Client: The target is a DNA-binding SARP family transcriptional activator from Actinomycetes, with this sequence: MESGDRPAMRVVLLGGFRLLAGDEQVTVSGGSERLLSFVALSGQAVPRTLMAGRLWPDRPERRAYASLRSALARLEDAGRRALDIAAGEVRLSQDARVDVEEARALARRVLDPGLATPARDLSADSVETLSVDLLPGWYDDWAVQEAEEWHQLRLHALEALADDFVAAGRFADAVAAAGVAVRAEPLRESSHAALIRAHLAEGNQAEALRDYERYEQLLEAEMGLRPTALVSDLVAGLRAVAQP

The starting minibinder is: NEAQRKRDEREHRFLFEALYILKRQIRMLEAAGSGNEEELRELKREYKRYKRQYDAVERRLAQ

Predicted structure:
């Protein structure tokens, strides 16, 4: 008997929810999407009482539990295959994969201070993966919290990856990676520092200064703040020459 | 002179980070709407306190 004939399940959360059975995208209800996303983001078995309280936070405990029971009973076949449903807890099936967990693993490898970034990770594919938001537009508290944690993690990873590209002499890739981080959070000073370093390493002094001045203007307008030495030291020599 | 400027630069970075975090928290609560007015008032009070310290450090560094 071939136990490996059923399709592999993949829960996609980066860029929005999708469920794949093998290569085929499968449609599930919005309620099923929320349930699957919650379990996939948990990374471990979730007690049913905890799950019910998180998915229906505005209901009394008894009603929330009944809602979970109904939601589990109504799961589509593909959704049910993605889960391992036990009497007191729910977890992701051993056969199911989650894109954001792979993306988190990538980010953590890039950020590991004890290891050089693996050659396979020093790539445009890594930048593309780190460019995507988790469940954009979702407003459940648990989803918003996970999305904010991913946002911070991926921006740190993009900044580190940009510096790794500079060290490898891949300046266009460094500018692209840092540029993603700047566009995702335009007031984030460390992202501008990474972009400025990439421009300077490539010899593009005008671009480095232009980015600094754009950041300075935006920061003053939005926050009433001035750039710190983190970025101003990078362009100090250039600003002195450019002054009237 | 040099040691004092370095201490001021470190304080400047600390205050910058604190103000950045507080401003993001305030903007998030304002976007969420009503129901958290007390927390919002407390954050705005803390922001003003740090902003005064920041402005003082900025003036010292500008000299």
């Amino acid at each position: 008997m071939e136990s490996g004939d059923r399709p592999a399940m993949r829960v996609v959360l980066l860029g929005g929810f999708r469920l794949l059975a093998g290569d085929e995208q499968v449609t599930v209800s919005g309620g099923s999407e929320r349930l699957l996303s919650f379990v996939a983001l948990s990374g471990q078995a979730v007690p049913r009482t905890l799950m019910a309280g998180r998915l229906w936070p505005d209901r009394p405990e008894r009603r929330a539990y009944a809602s979970l029971r109904s939601a589990l009973a109504r799961l589509e076949d593909a959704g049910r295959r993605a889960l391992d449903i036990a009497a007191g807890e729910v977890r992701l099936s051993q056969d199911a994969r989650v894109d954001v967990e792979e993306a988190r693993a990538l980010a953590r490898r890039v950020l590991d201070p004890g290891l050089a970034t693996p050659a396979r990770d020093l790539s445009a594919d890594s930048v593309e993966t780190l460019s995507v938001d988790l469940l954009p537009g979702w407003y459940d508290d648990w989803a918003v919290q996970e999305a904010e944690e991913w946002h911070q993690l991926r921006l740190h990873a993009l900044e580190a990856l940009a510096d790794d590209f500079v060290a490898a002499g891949r300046f266009a890739d460094a500018v692209a990676a840092a540029g993603v981080a700047v566009r995702a959070e335009p007031l984030r000073e460390s992202s501008h520092a990474a972009l400025i370093r990439a421009h300077l390493a490539e010899g593009n002094q005008a671009e480095a200064l232009r980015d600094y001045e754009r950041y300075e203007q935006l920061l003053e307008a939005e926050m009433g703040l001035r750039p710190t030495a983190l970025v101003s030291d990078l362009v100090a020599g250039l600003r002195a020459v450019a002054q009237p | 002179n040099e040691a004092q400027r370095k201490r001021d630069e470190r304080e400047h970075r600390f205050l910058f980070e604190a103000l950045y975090i507080l401003k993001r928290q305030i903007r998030m609560l304002e976007a969420a709407g009503s129901g958290n007015e007390e927390e919002l008032r407390e954050l705005k009070r803390e922001y003003k306190r740090y902003k005064r310290q920041y402005d003082a450090v900025e003036r010292r560094l500008a000299q």

Consultant: Every structure and binding outcome here comes from prediction rather than measurement.

Client: What does K23H do to the binder?

Consultant: It is expected to enhance affinity greatly. Position 23, in the binder's first helix, rests against target M223 with either side chain. A compact, largely neutral ring may suit that methionine better than a flexible, charged lysine. Binder K51 also gains a hydrogen bond to the backbone of target G224, although binder E9 now sits near the like-charged target D233. This mutant becomes the parent sequence.

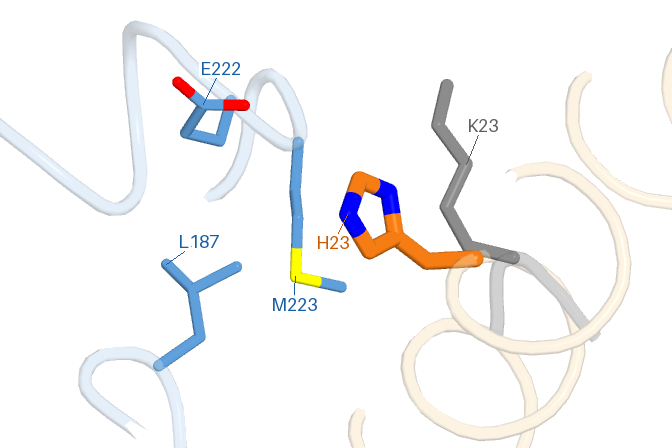
K23H near target L187, E222 and M223, with the old side chain in gray, the new one in orange and target residues in blue. Only one of the repeated predictions is pictured each time, with dashes for its possible hydrogen bonds; the text goes by what most predictions agree on, which may be fewer bonds.

Client: And L19N, on that background?

Consultant: The expected effect is reduced affinity. Asparagine still touches target L225, as the leucine does, but it probably pays a price for placing a polar amide against a hydrocarbon side chain. L19 stays.

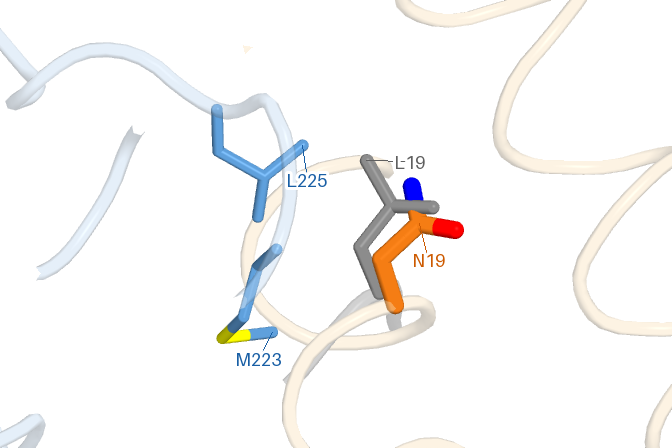
L19N beside target M223 and L225.

Client: What about Y20Q+R27D?

Consultant: This pair is expected to reduce affinity sharply, and no reliable binding pose emerges. In the parent sequence, Y20 lies against target E185, L187, R188 and M223, hydrogen bonding to E185 and the R188 backbone. Binder R27 forms a salt bridge with target E222, which aspartate could repel. Either mutation might be responsible, and neither is kept.

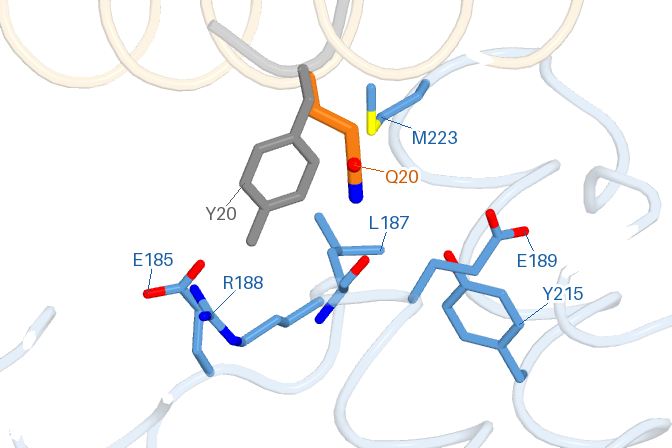
Y20Q, with the mutant laid onto the parent's pose, among target E185, L187, R188 and M223.

Client: How does K51F fare, in the second helix?

Consultant: It is expected to reduce affinity substantially. Phenylalanine keeps the lysine's contact with target G224 and L225 but cannot hydrogen bond to the G224 backbone. A rigid ring may fit this loop less well than a slender chain with a polar tip.

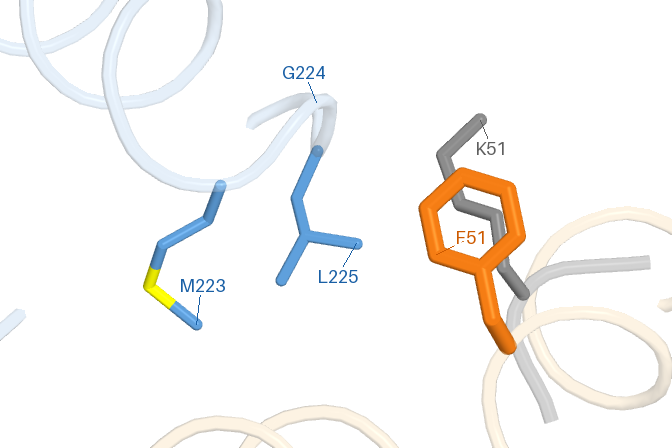
K51F next to target M223, G224 and L225.

Client: And K51E at the same position?

Consultant: Here too, a large reduction in affinity is expected. Glutamate makes no lasting contact with the target, giving up both G224 and L225, and binder Y20 loses touch with target M223. The shorter, negative side chain is probably a poor partner for the loop's backbone carbonyls. K51 remains.

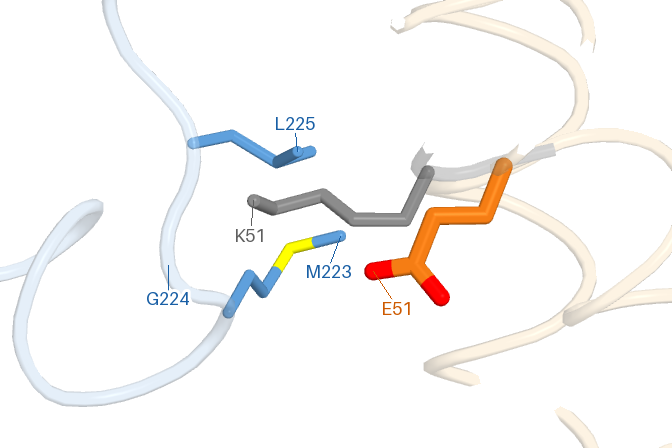
K51E with target M223, G224 and L225.

Client: What happens with Y20K?

Consultant: It is expected to reduce affinity markedly. Lysine retains target M223 but loses the tyrosine's hydrogen bonds and its packing against target E185, L187 and R188. Binder R13 also leaves target T228. A charged side chain seems ill suited to the nonpolar surface of L187 and M223, so the parent sequence stands.

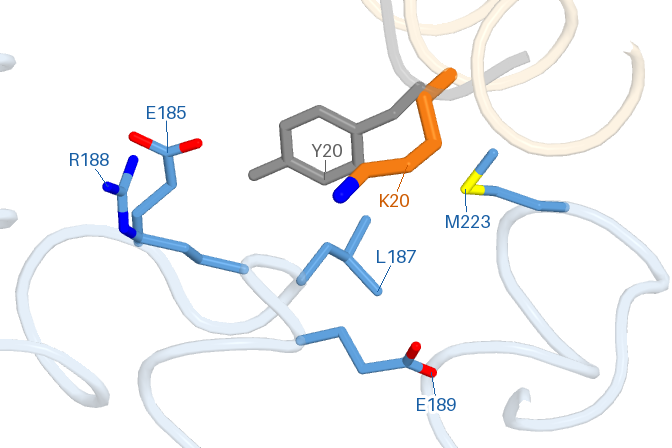
Y20K near target E185, L187, R188 and M223.

Client: What do you predict for F16L+Y20V?

Consultant: Together they are expected to enhance affinity greatly. L16 reaches the same target residues as the phenylalanine: E189, L219, L225 and T228. V20 gives up the tyrosine's hydrogen bonds but keeps hydrophobic contact with target L187 and M223. Binder R24 now leans on target H151, and binder Y47 swaps a backbone hydrogen bond to target M223 for packing against it.

Smaller nonpolar side chains may let the helix settle more snugly, though neither mutation can be credited alone. Binder K51 loses its bond to target G224, so that bond appears dispensable here. This mutant is the new parent sequence.

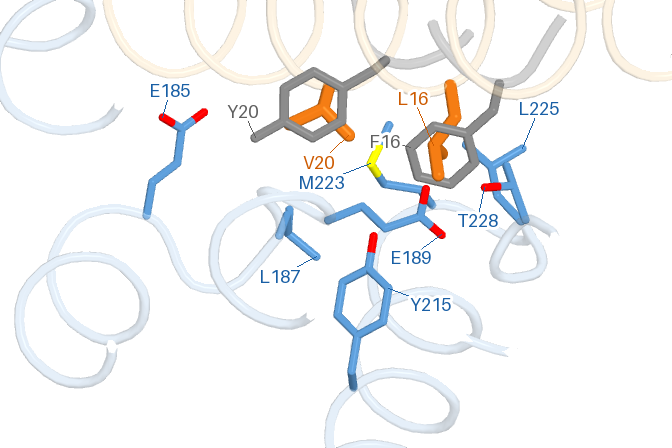
F16L+Y20V facing target L187, E189, M223, L225 and T228.

Client: How about Y47A+E58P?

Consultant: Affinity is expected to stay about the same. A47 loses the tyrosine's contact with target M223, and P58 loses the glutamate's faint contact with target R226. New contacts elsewhere, including binder H23 with target L187 and binder Y54 with target T228, may compensate. Proline usually disrupts a helix but perhaps matters less near the chain's end. Neither mutation is carried forward.

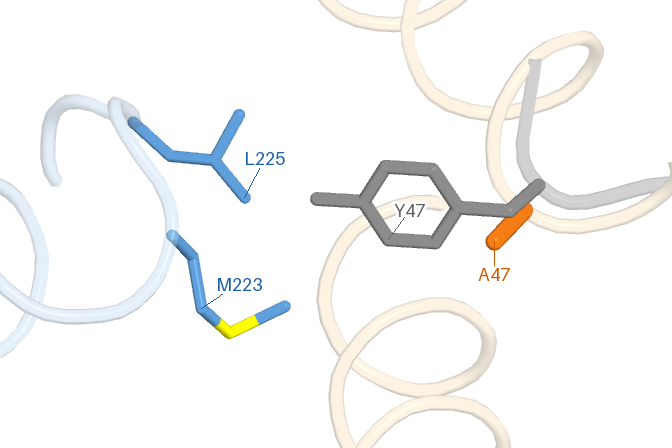
Y47A beside target M223 and L225.

Client: What is the call on Y54F?

Consultant: No real change in affinity is expected. The ring still lies against target L225, while removing the hydroxyl ends a hydrogen bond to the backbone of target R226. That bond apparently adds little. The parent sequence keeps Y54.

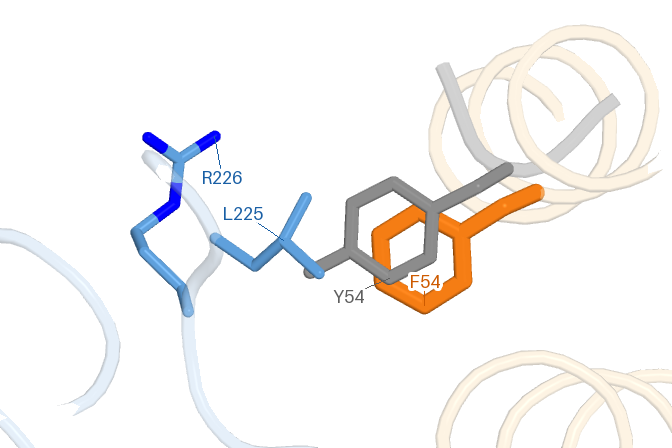
Y54F near target L225 and R226.

Client: And R13Q?

Consultant: It is expected to leave affinity essentially unchanged. Arginine touches target T228 and L230, while glutamine touches only L230. The position does not seem to need a positive charge, but with nothing gained, R13 stays.

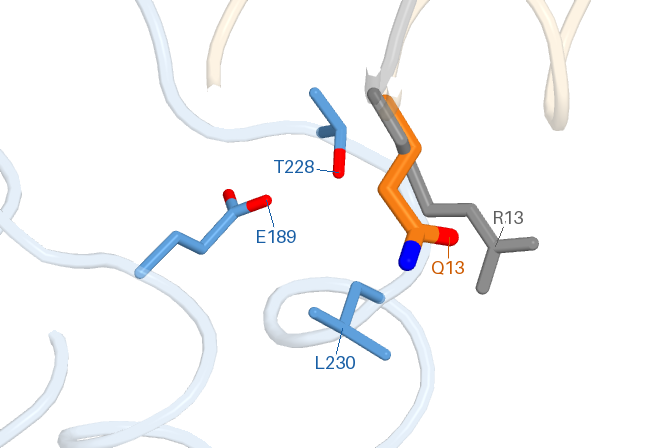
R13Q with target E189, T228 and L230.

Client: What does L16T do?

Consultant: It is expected to reduce affinity. Of the leucine's partners, threonine holds on to target T228 and loses E189, L219 and L225. It is probably too short and polar to fill this largely hydrophobic site, so L16 is retained.

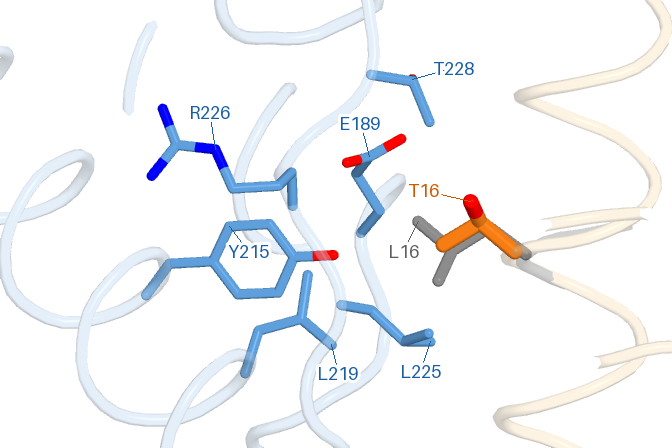
L16T among target E189, L219, L225 and T228.

Client: What about R13L+L19K?

Consultant: A steep reduction in affinity is expected, and the binder shifts on the target. L13 keeps target L230 and trades T228 for E189. K19 only grazes target M223 and L225, where leucine sits against L225, and binder K51 loses L225 too. A charge beside those nonpolar residues is a plausible cause, in line with L19N, but R13L may contribute. Both are dropped.

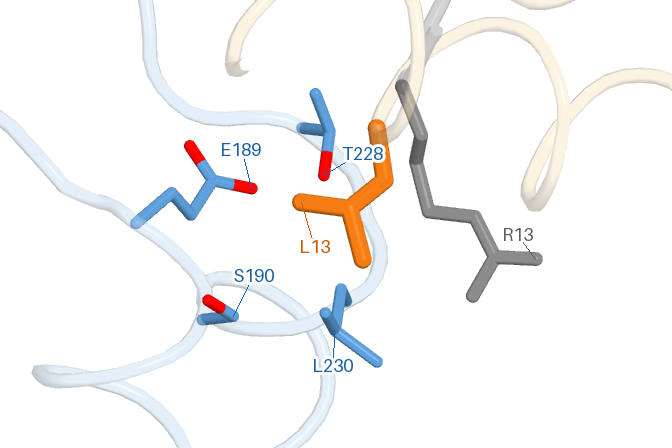
R13L near target E189, T228 and L230.

Client: How does K51P+E58N come out?

Consultant: This mutant is expected to reduce affinity. Neither new residue stays in contact with the target, so the lysine's hold on target L225 and the glutamate's brush with target R226 both go. Proline within the second helix may also distort it. Other K51 replacements make that position the likelier cause, though the pair does not prove it. The parent sequence is unchanged.

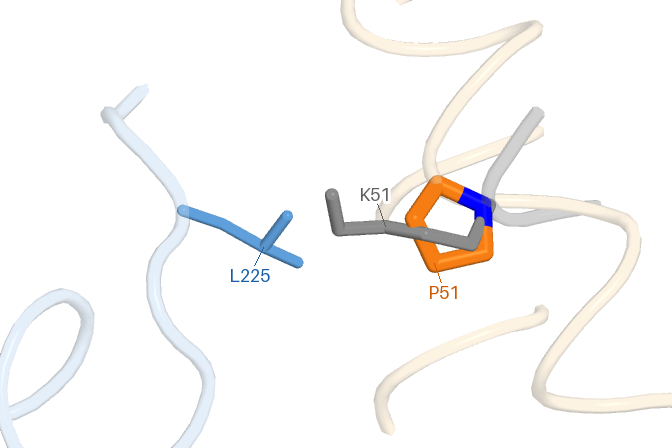
K51P beside target L225.

Client: And L19Y+H23V?

Consultant: The pair is expected to reduce affinity considerably. Y19 keeps target L225 and adds M223, but V23 hardly reaches M223, the histidine's partner. Binder Y47 also loses M223, and binder L16 loses L225. The tyrosine may crowd its neighbors, the valine may be too short, or both. Neither is adopted.

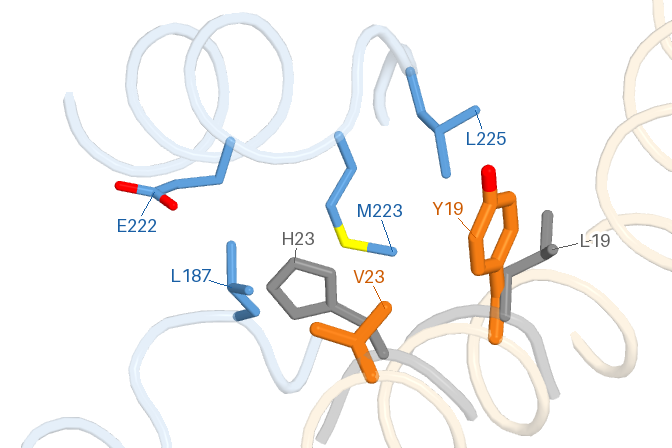
L19Y+H23V facing target L187, E222, M223 and L225.

Client: What is the effect of E9K?

Consultant: Affinity is expected to hold roughly level. Lysine keeps the glutamate's contact with target A229 and adds a salt bridge to target D233. Such a pair at the edge of an interface may gain little because water competes for both charges. E9 remains.

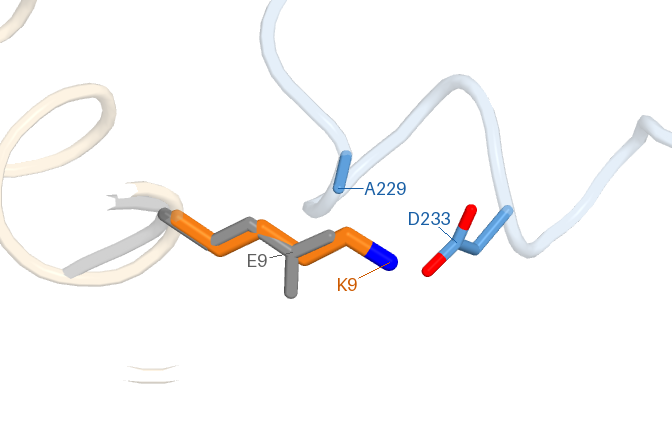
E9K near target A229 and D233.

Client: What about L19A+Y54F?

Consultant: Little difference in affinity is expected. A19 only skims target M223 and L225. F54 loses the hydrogen bond to target R226 but keeps L225 and adds T228. Binder H23 gains target L187, and binder K51 hydrogen bonds to the backbone of target M223, which may offset the lost leucine. Position 19 seems to tolerate shrinking better than added polarity, at least alongside F54. The parent sequence stays.

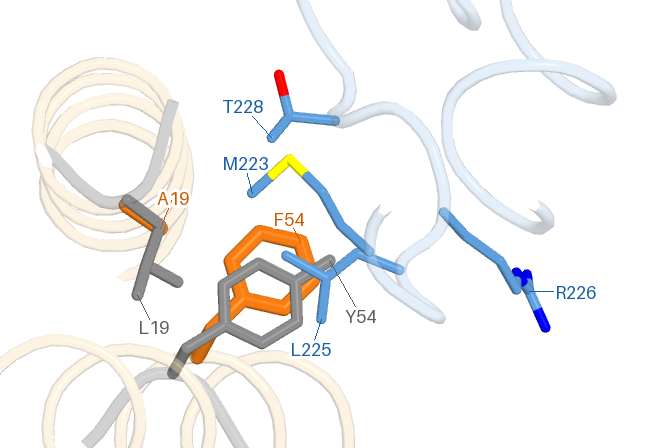
L19A+Y54F with target M223, L225, R226 and T228.

Client: How does H12S+H23R fare?

Consultant: It is expected to reduce affinity. S12 keeps only a trace of the histidine's contact with target T228. R23 retains target M223, adds L187 and forms a salt bridge with E222, so its contacts do not explain the decline. A long, positive side chain may be unwelcome here, as the starting lysine suggests, but H12S could equally be the cause. Both histidines are kept.

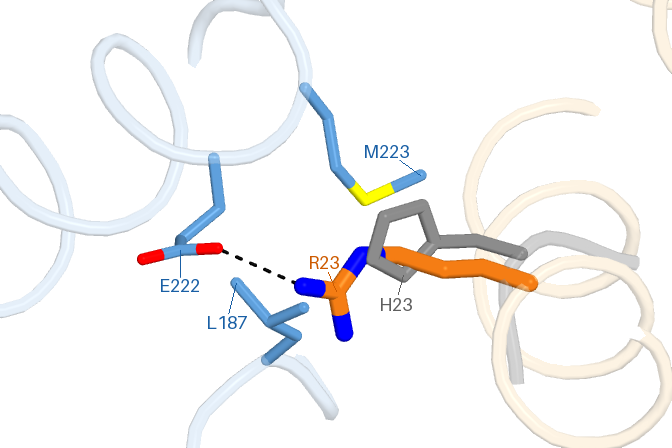
H23R beside target L187, E222 and M223.

Client: And R52E?

Consultant: This charge reversal is expected to have no appreciable effect on affinity. Neither side chain makes sustained contact with the target, which probably explains the indifference. It is not carried forward.

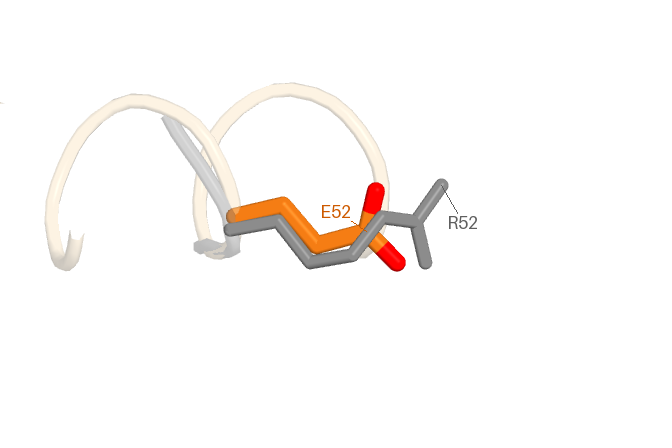
R52E, with no target residue close enough to be drawn.

Client: Which design comes out best overall?

Consultant: The parent sequence carrying F16L+Y20V+K23H, which has a confidently modelled interface and is expected to enhance affinity greatly over the start. Its sequence is: NEAQRKRDEREHRFLLEALVILHRQIRMLEAAGSGNEEELRELKREYKRYKRQYDAVERRLAQ

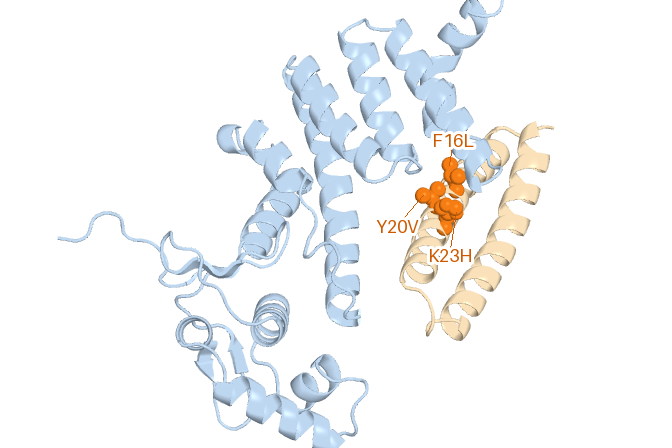
The whole final complex, with the target in pale blue, the binder in pale orange and the side chains changed by F16L+Y20V+K23H as orange spheres.

Client: So what does this target want from a binder?

Consultant: The predictions favor moderately sized side chains on the binder's first helix, covering the target's hydrophobic patch of L187, L219, M223 and L225. They favor leucine at 16 together with valine at 20, a nonpolar residue such as leucine at 19, and histidine at 23 against target M223. On the second helix, they favor lysine at 51 and an aromatic ring at 54, both against target L225. Binder H12 on target T228 and the salt bridge from binder R24 to target E148 flank this core, though their individual worth is unresolved. Binder positions 9, 13, 47, 52 and 58 each accept at least one replacement.

The predictions argue against threonine at 16, asparagine at 19, lysine at 20 or 23, and phenylalanine or glutamate at 51. Lysine or tyrosine at 19, valine or arginine at 23, proline at 51, and Y20Q+R27D are also suspect, on evidence from paired mutations only. Added salt bridges bring no predicted gain in these mutants, so the predictions favor getting the fit over the hydrophobic patch in place first.